Designing a minibinder against a RelE/ParE family toxin

A surface that mixes oily and charged side chains poses an awkward chemical problem: a binder has to cover the nonpolar parts without stranding the charges away from water or a partner. The site here, on a type II toxin-antitoxin system RelE/ParE family toxin from Bacillales, was such a surface. It was mostly helical, with leucines and aromatic rings lying among lysines and glutamates.

The target sequence was: MRFIWLDTTKEAFENIKSDHFSYNETIEYKLTLLERIEKKIITVGTSTRADKLEWKGSHKVQVDQFIIYYSFSDDKQTCFIEYFKHSRQHY

The starting design, an 80-residue minibinder, was: NISFEEAKTAIRSILRRGIDAMASDMSAEDLARLSDELLSQIATYRSKSERIGAFANRFIWLLGIEADGAVARKEREAAQ

All structures and outcomes here were computed rather than measured.

The starting binder met the target with helices 1 and 3. Each variant was made from the running best, initially this design, and compared with it.

The E66D variant was a drop, predicted to bind the target worse. On binder helix 3, E66 had rested against target I27 and formed a salt bridge with target K30, despite lying near the like-charged target E14. Aspartate keeps the charge but is a carbon shorter, so it may have lacked the reach. The variant could not be placed reliably on the target.

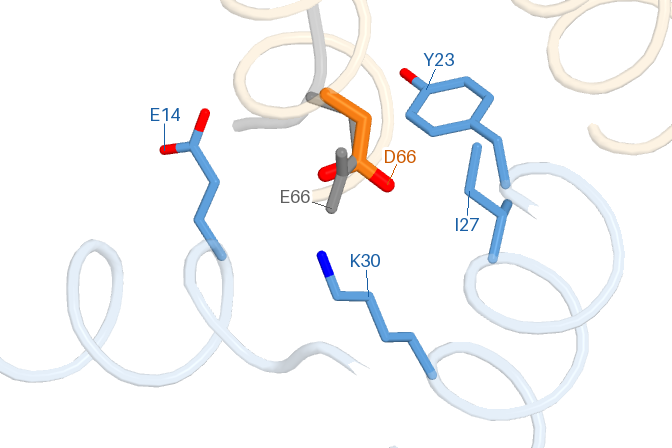
E66D is shown with the old side chain in gray, the new one in orange, and target residues E14, Y23, I27 and K30 in blue. Throughout, dashed lines are the polar contacts of just the one model drawn; the text follows the consensus of the predictions, so the two can differ.

Following E66Y, the complex showed impaired predicted binding. Tyrosine put a bulky, neutral ring in place of the charge that had paired with target K30. Again no dependable structure emerged, but the two results together suggested that both the length and the charge of glutamate mattered.

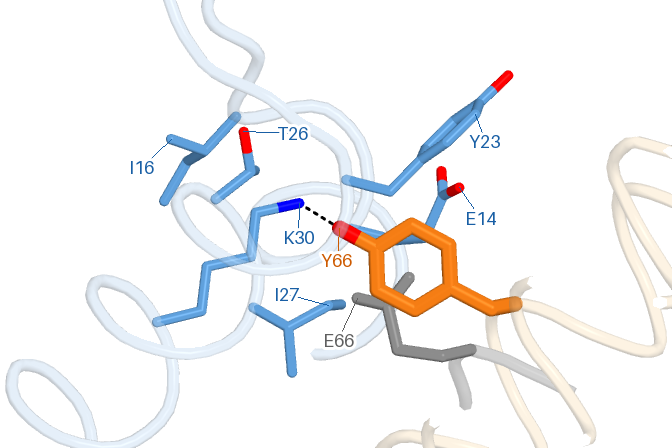
E66Y is shown with nearby target residues, including E14, Y23, I27 and K30.

Judged against the running best, the R58Q variant's modelled hold on the target was looser. Binder R58, on helix 3, had lain along target L34 and E35 and formed a salt bridge with target E38. Shorter, neutral glutamine cannot make that bridge, a plausible reason for the decline, although the variant's position was uncertain.

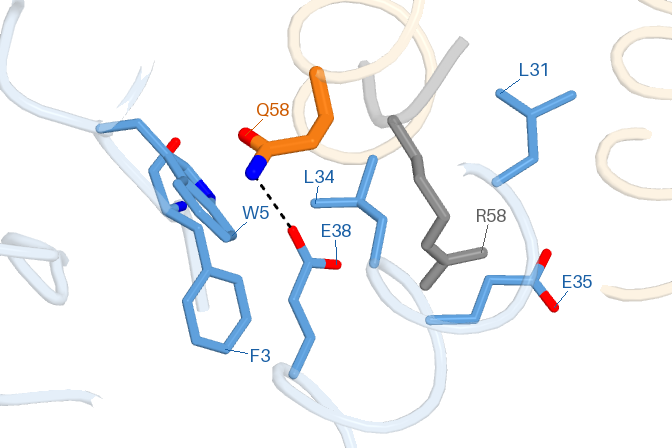
R58Q is shown among target residues including L31, L34, E35 and E38.

Under M22W and G69H together, predicted binding was impaired. M22 on binder helix 1 had leaned on target Y23, while G69 on helix 3 had only grazed target E14. Both edits added bulk and may have crowded the interface, but with no trustworthy placement and neither edit tried alone, the blame could not be assigned.

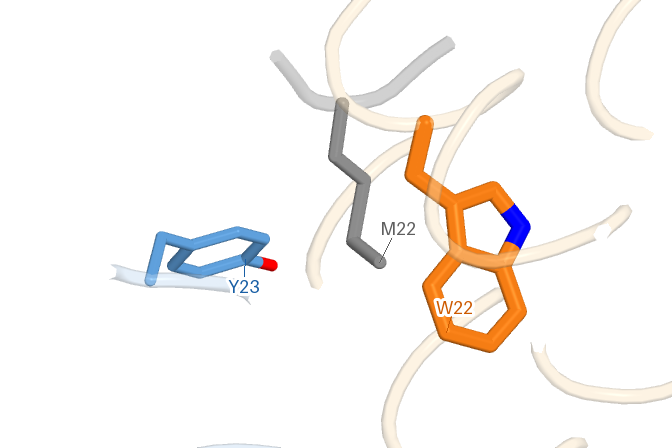
M22W is shown beside target Y23.

The L62V variant was a keeper, predicted to bind better. Leucine at this helix 3 position had contacted target K30 and L31, whereas valine retained only L31. The lost contact did not explain the gain, though a smaller nonpolar side chain may have fitted more comfortably. V62 was carried forward.

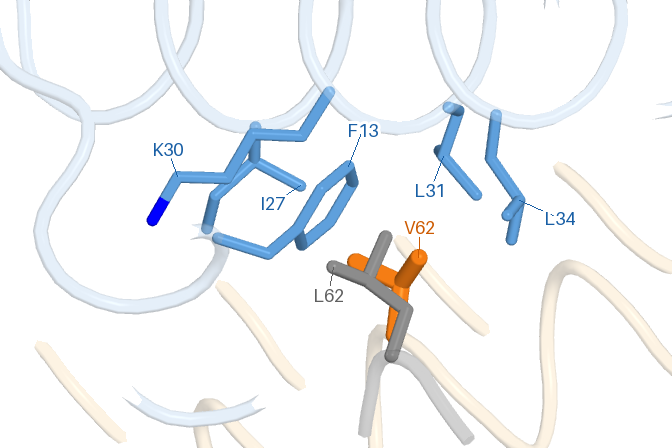
L62V is shown with target F13, I27, K30, L31 and L34.

Following A23Q, the complex showed improved computed binding. The alanine on binder helix 1 had made no lasting contact, but glutamine reached the ring of target Y23, and binder E66 now settled against that ring too. Fuller coverage of the tyrosine probably helped, and Q23 joined the running best.

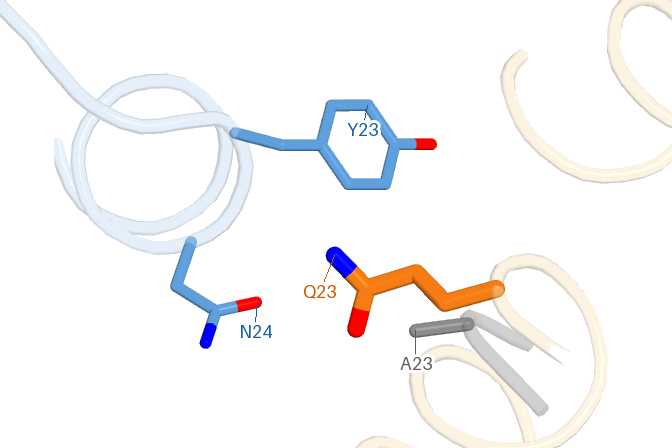
A23Q is shown with target Y23 and N24.

Against that new running best, the E50I variant's predicted hold was looser. E50 on binder helix 3 had made a hydrogen bond to the backbone of target M1. Isoleucine has no polar side-chain group and found no consistent contact, so the missing bond was the likely cost.

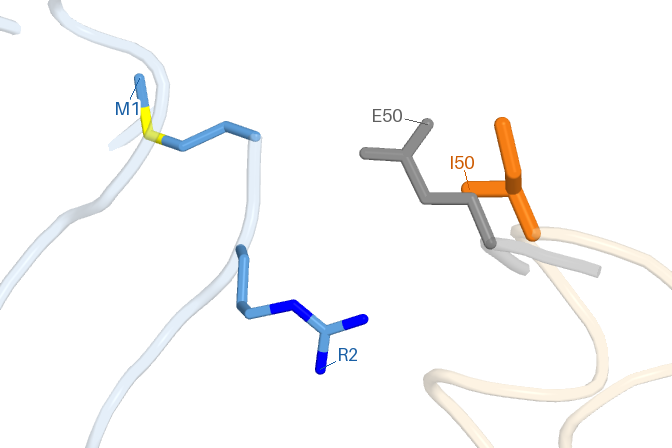
E50I is shown with target M1 and R2.

Modelled binding under R58K was severely impaired. Lysine kept the salt bridge to target E38 but lost arginine's close fit against target L34, E35 and E38, and binder E66 came away from target Y23. Positive charge alone seemed insufficient, perhaps because arginine's broad, flat tip also supplied packing surface.

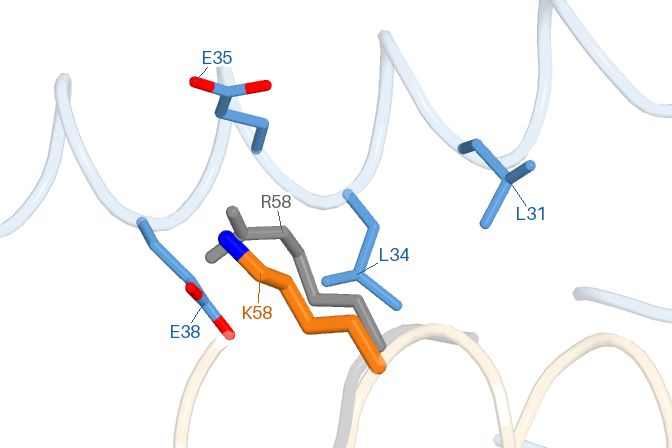
R58K is shown with target L31, L34, E35 and E38.

The Q23K variant was a drop, expected to bind worse. Lysine still lay against target Y23, as glutamine had, but binder E66 lost its contact with that ring. The cost may therefore have arisen beyond the edited residue itself.

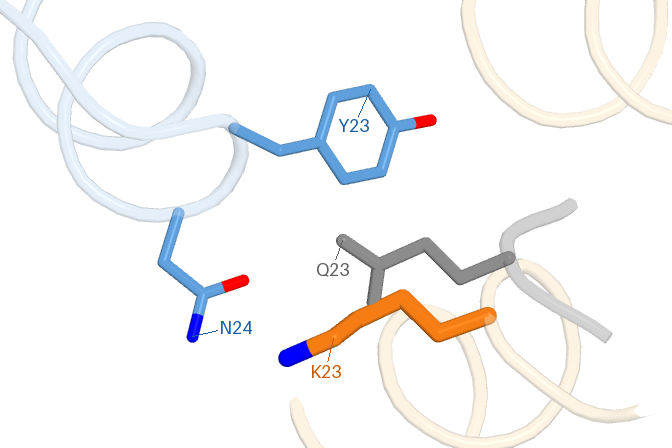
Q23K is shown with target Y23 and N24.

Following W61S, the complex showed weaker predicted binding. The tryptophan on binder helix 3 had nestled against target W5, K10 and L34, while serine merely brushed L34. Such a small polar group probably left this largely nonpolar patch uncovered.

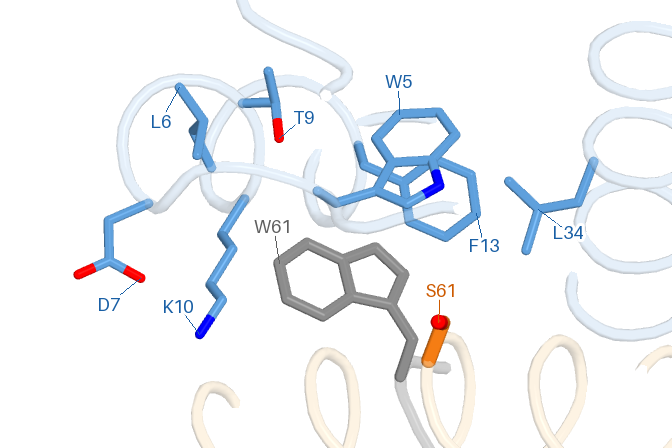
W61S is shown among target residues including W5, K10, F13 and L34.

Compared with the running best, the R16E variant's computed hold was neither noticeably firmer nor looser. Arginine and glutamate alike only skimmed target N24 from binder helix 1, which may be why reversing the charge mattered so little. R16 stayed.

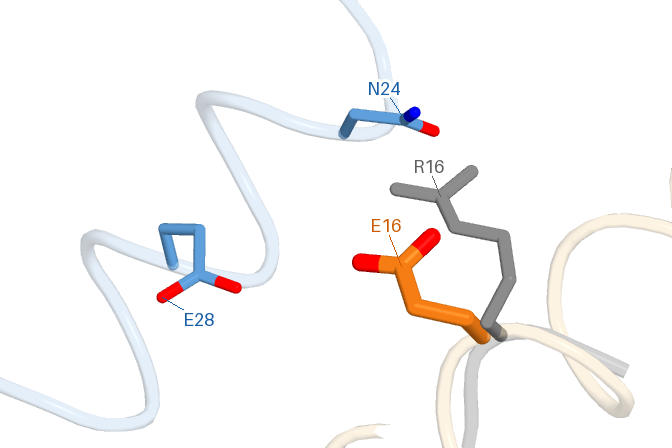
R16E is shown with target N24 and E28.

Under R58Y, predicted binding was greatly impaired. A neutral, rigid ring could not reproduce arginine's salt bridge with target E38 and may have fitted poorly along target L34 and E35. No reliable arrangement of the complex was found.

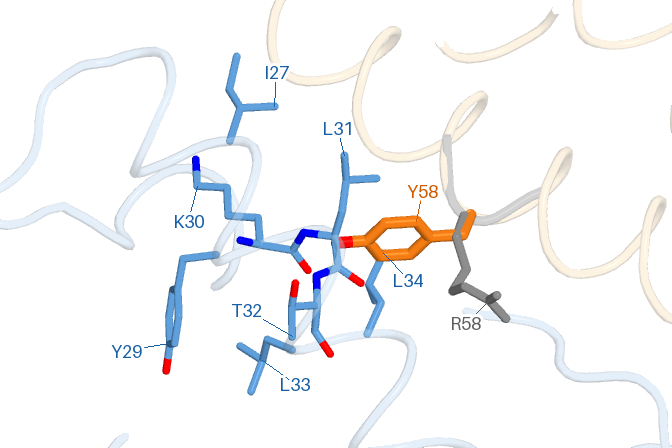
R58Y is overlaid on the earlier design's pose, with target residues including K30, L31 and L34.

The W61F variant was a keeper, predicted to bind far better. Phenylalanine preserved the contacts with target W5, K10 and L34 and added target F13, which tryptophan had engaged in the starting design but no longer did in the running best. Set beside the serine result, this suggested that the patch suited a substantial nonpolar group, with a single ring fitting better than a fused pair. F61 was carried forward.

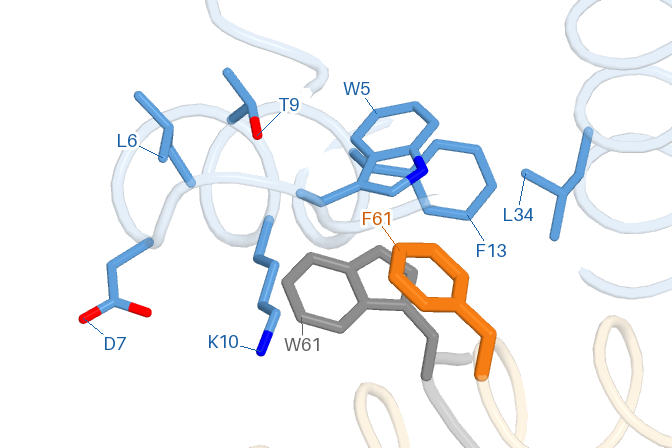
W61F is shown among target residues including W5, K10, F13 and L34.

Following F55M, the complex showed essentially unchanged modelled binding. Neither side chain at this helix 3 position made sustained contact with the target, so the exchange presumably had little to disturb. The running best kept F55.

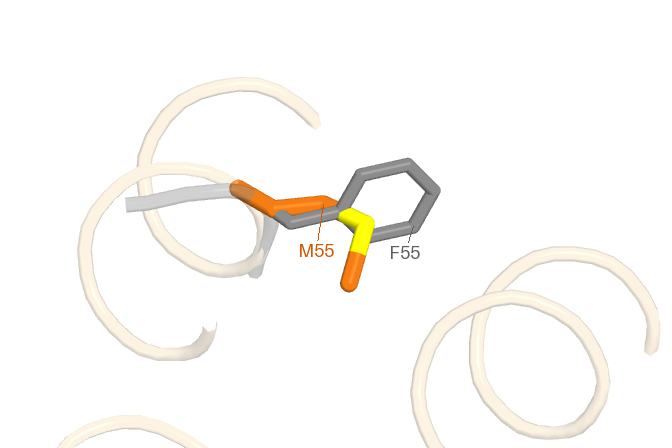
F55M is shown with no target residue close enough to draw.

Judged against the running best, which now carried F61, a repeat of R58Y gave a far looser predicted hold. Arginine by then formed salt bridges with both target E35 and E38, while the tyrosine variant again had no credible placement. The improvement at binder position 61 apparently could not make up for losing it.

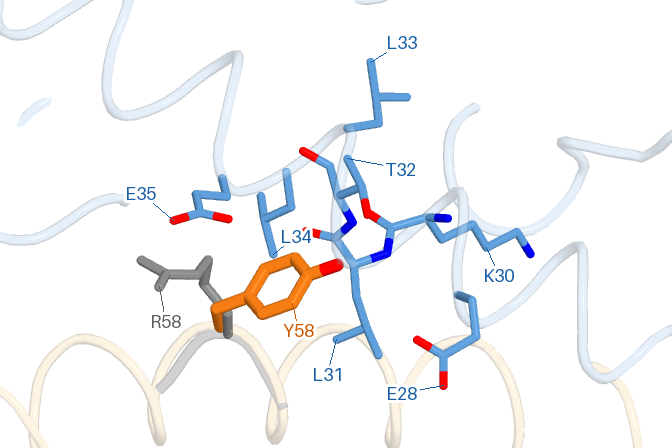
R58Y is overlaid on the earlier design's pose, with target residues including L31, L34 and E35.

Computed binding under R58N was sharply impaired. Asparagine still touched target L34 and made a hydrogen bond to target E38, but it gave up the salt bridges and the packing against both glutamates. A short, neutral amide seemed a poor substitute for a long, charged side chain.

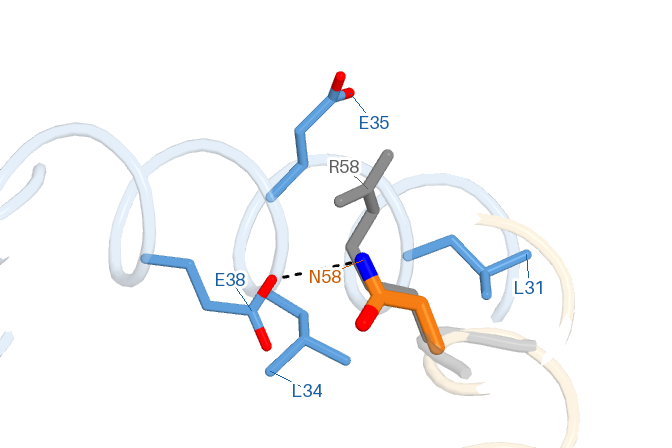
R58N is shown with target L31, L34, E35 and E38.

The variant combining L15F and M22I was a keeper, expected to bind better. On binder helix 1, L15 had by this stage only lightly touched target I27 and L31, whereas phenylalanine pressed against both. Isoleucine maintained methionine's contact with target Y23, and binder Q23 gained a hydrogen bond to target N24. Better filling of the nonpolar surface was a plausible reason, but neither edit could be credited alone. Both were carried forward.

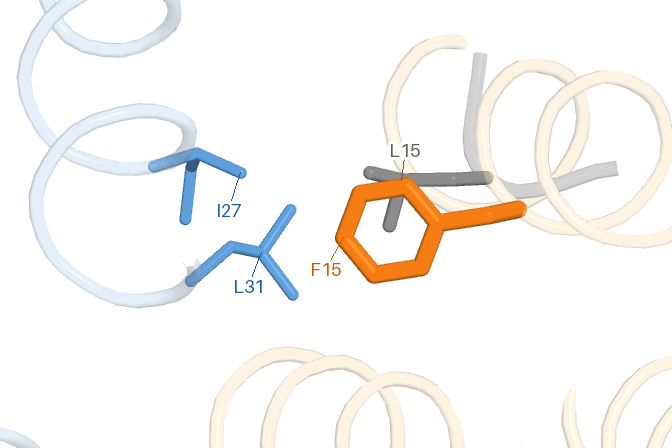
L15F is shown with target I27 and L31.

Following R12T and F61V together, the complex showed impaired predicted binding. Threonine on binder helix 1 lost arginine's salt bridge with target E28. Valine kept target W5 and L34 but no longer reached K10 or F13, although binder I65 picked up contact with F13. The missing charge, the missing ring or both could have been responsible.

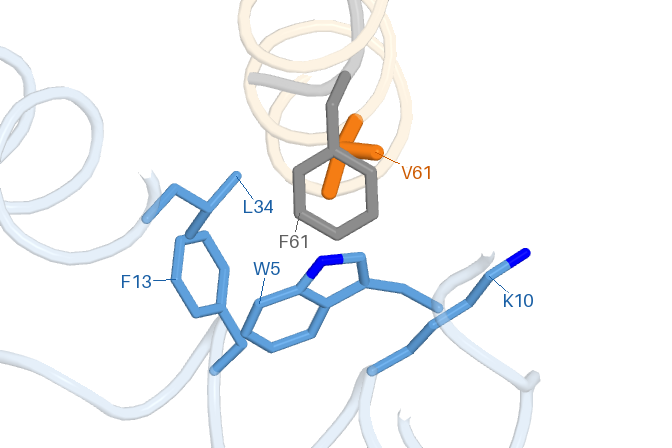
F61V is shown with target W5, K10, F13 and L34.

The best design overall carried L15F, M22I, A23Q, W61F and L62V. It was predicted to bind far better than the start, and its interface was modelled with confidence.

Its sequence was: NISFEEAKTAIRSIFRRGIDAIQSDMSAEDLARLSDELLSQIATYRSKSERIGAFANRFIFVLGIEADGAVARKEREAAQ

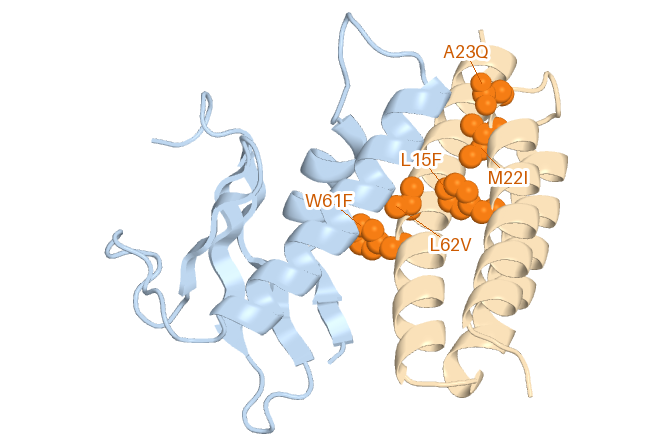
The whole final complex is shown with the target in pale blue, the binder in pale orange, and side chains that differ from the start as orange spheres.

For this target, the predictions favored a closely fitted nonpolar center bordered by matching charges. On binder helix 3, that meant phenylalanine at 61 against target W5, K10, F13 and L34, and a compact valine at 62 against target F13 and L31. Around them, it meant arginine at 58 pairing with target E35 and E38, and glutamate at 66 reaching target K30 and Y23.

On binder helix 1, the predictions favored glutamine at 23 beside target Y23 and N24, and the combination of F15 and I22 over target I27, L31 and Y23. Binder I19, F59 and I65 added packing but were never varied. Binder R12 and R16 both paired with target E28 in the best design, though R12 was never edited alone and R16 had earlier tolerated a charge reversal.

The choices to avoid, by these predictions, were above all the replacements tried for binder R58, even lysine. Aspartate or tyrosine at 66, serine at 61, lysine at 23 and isoleucine at 50 were also disfavored. Extra bulk was no guarantee either: at binder positions 61 and 62, the preferred side chains stayed nonpolar but were a size smaller than the originals.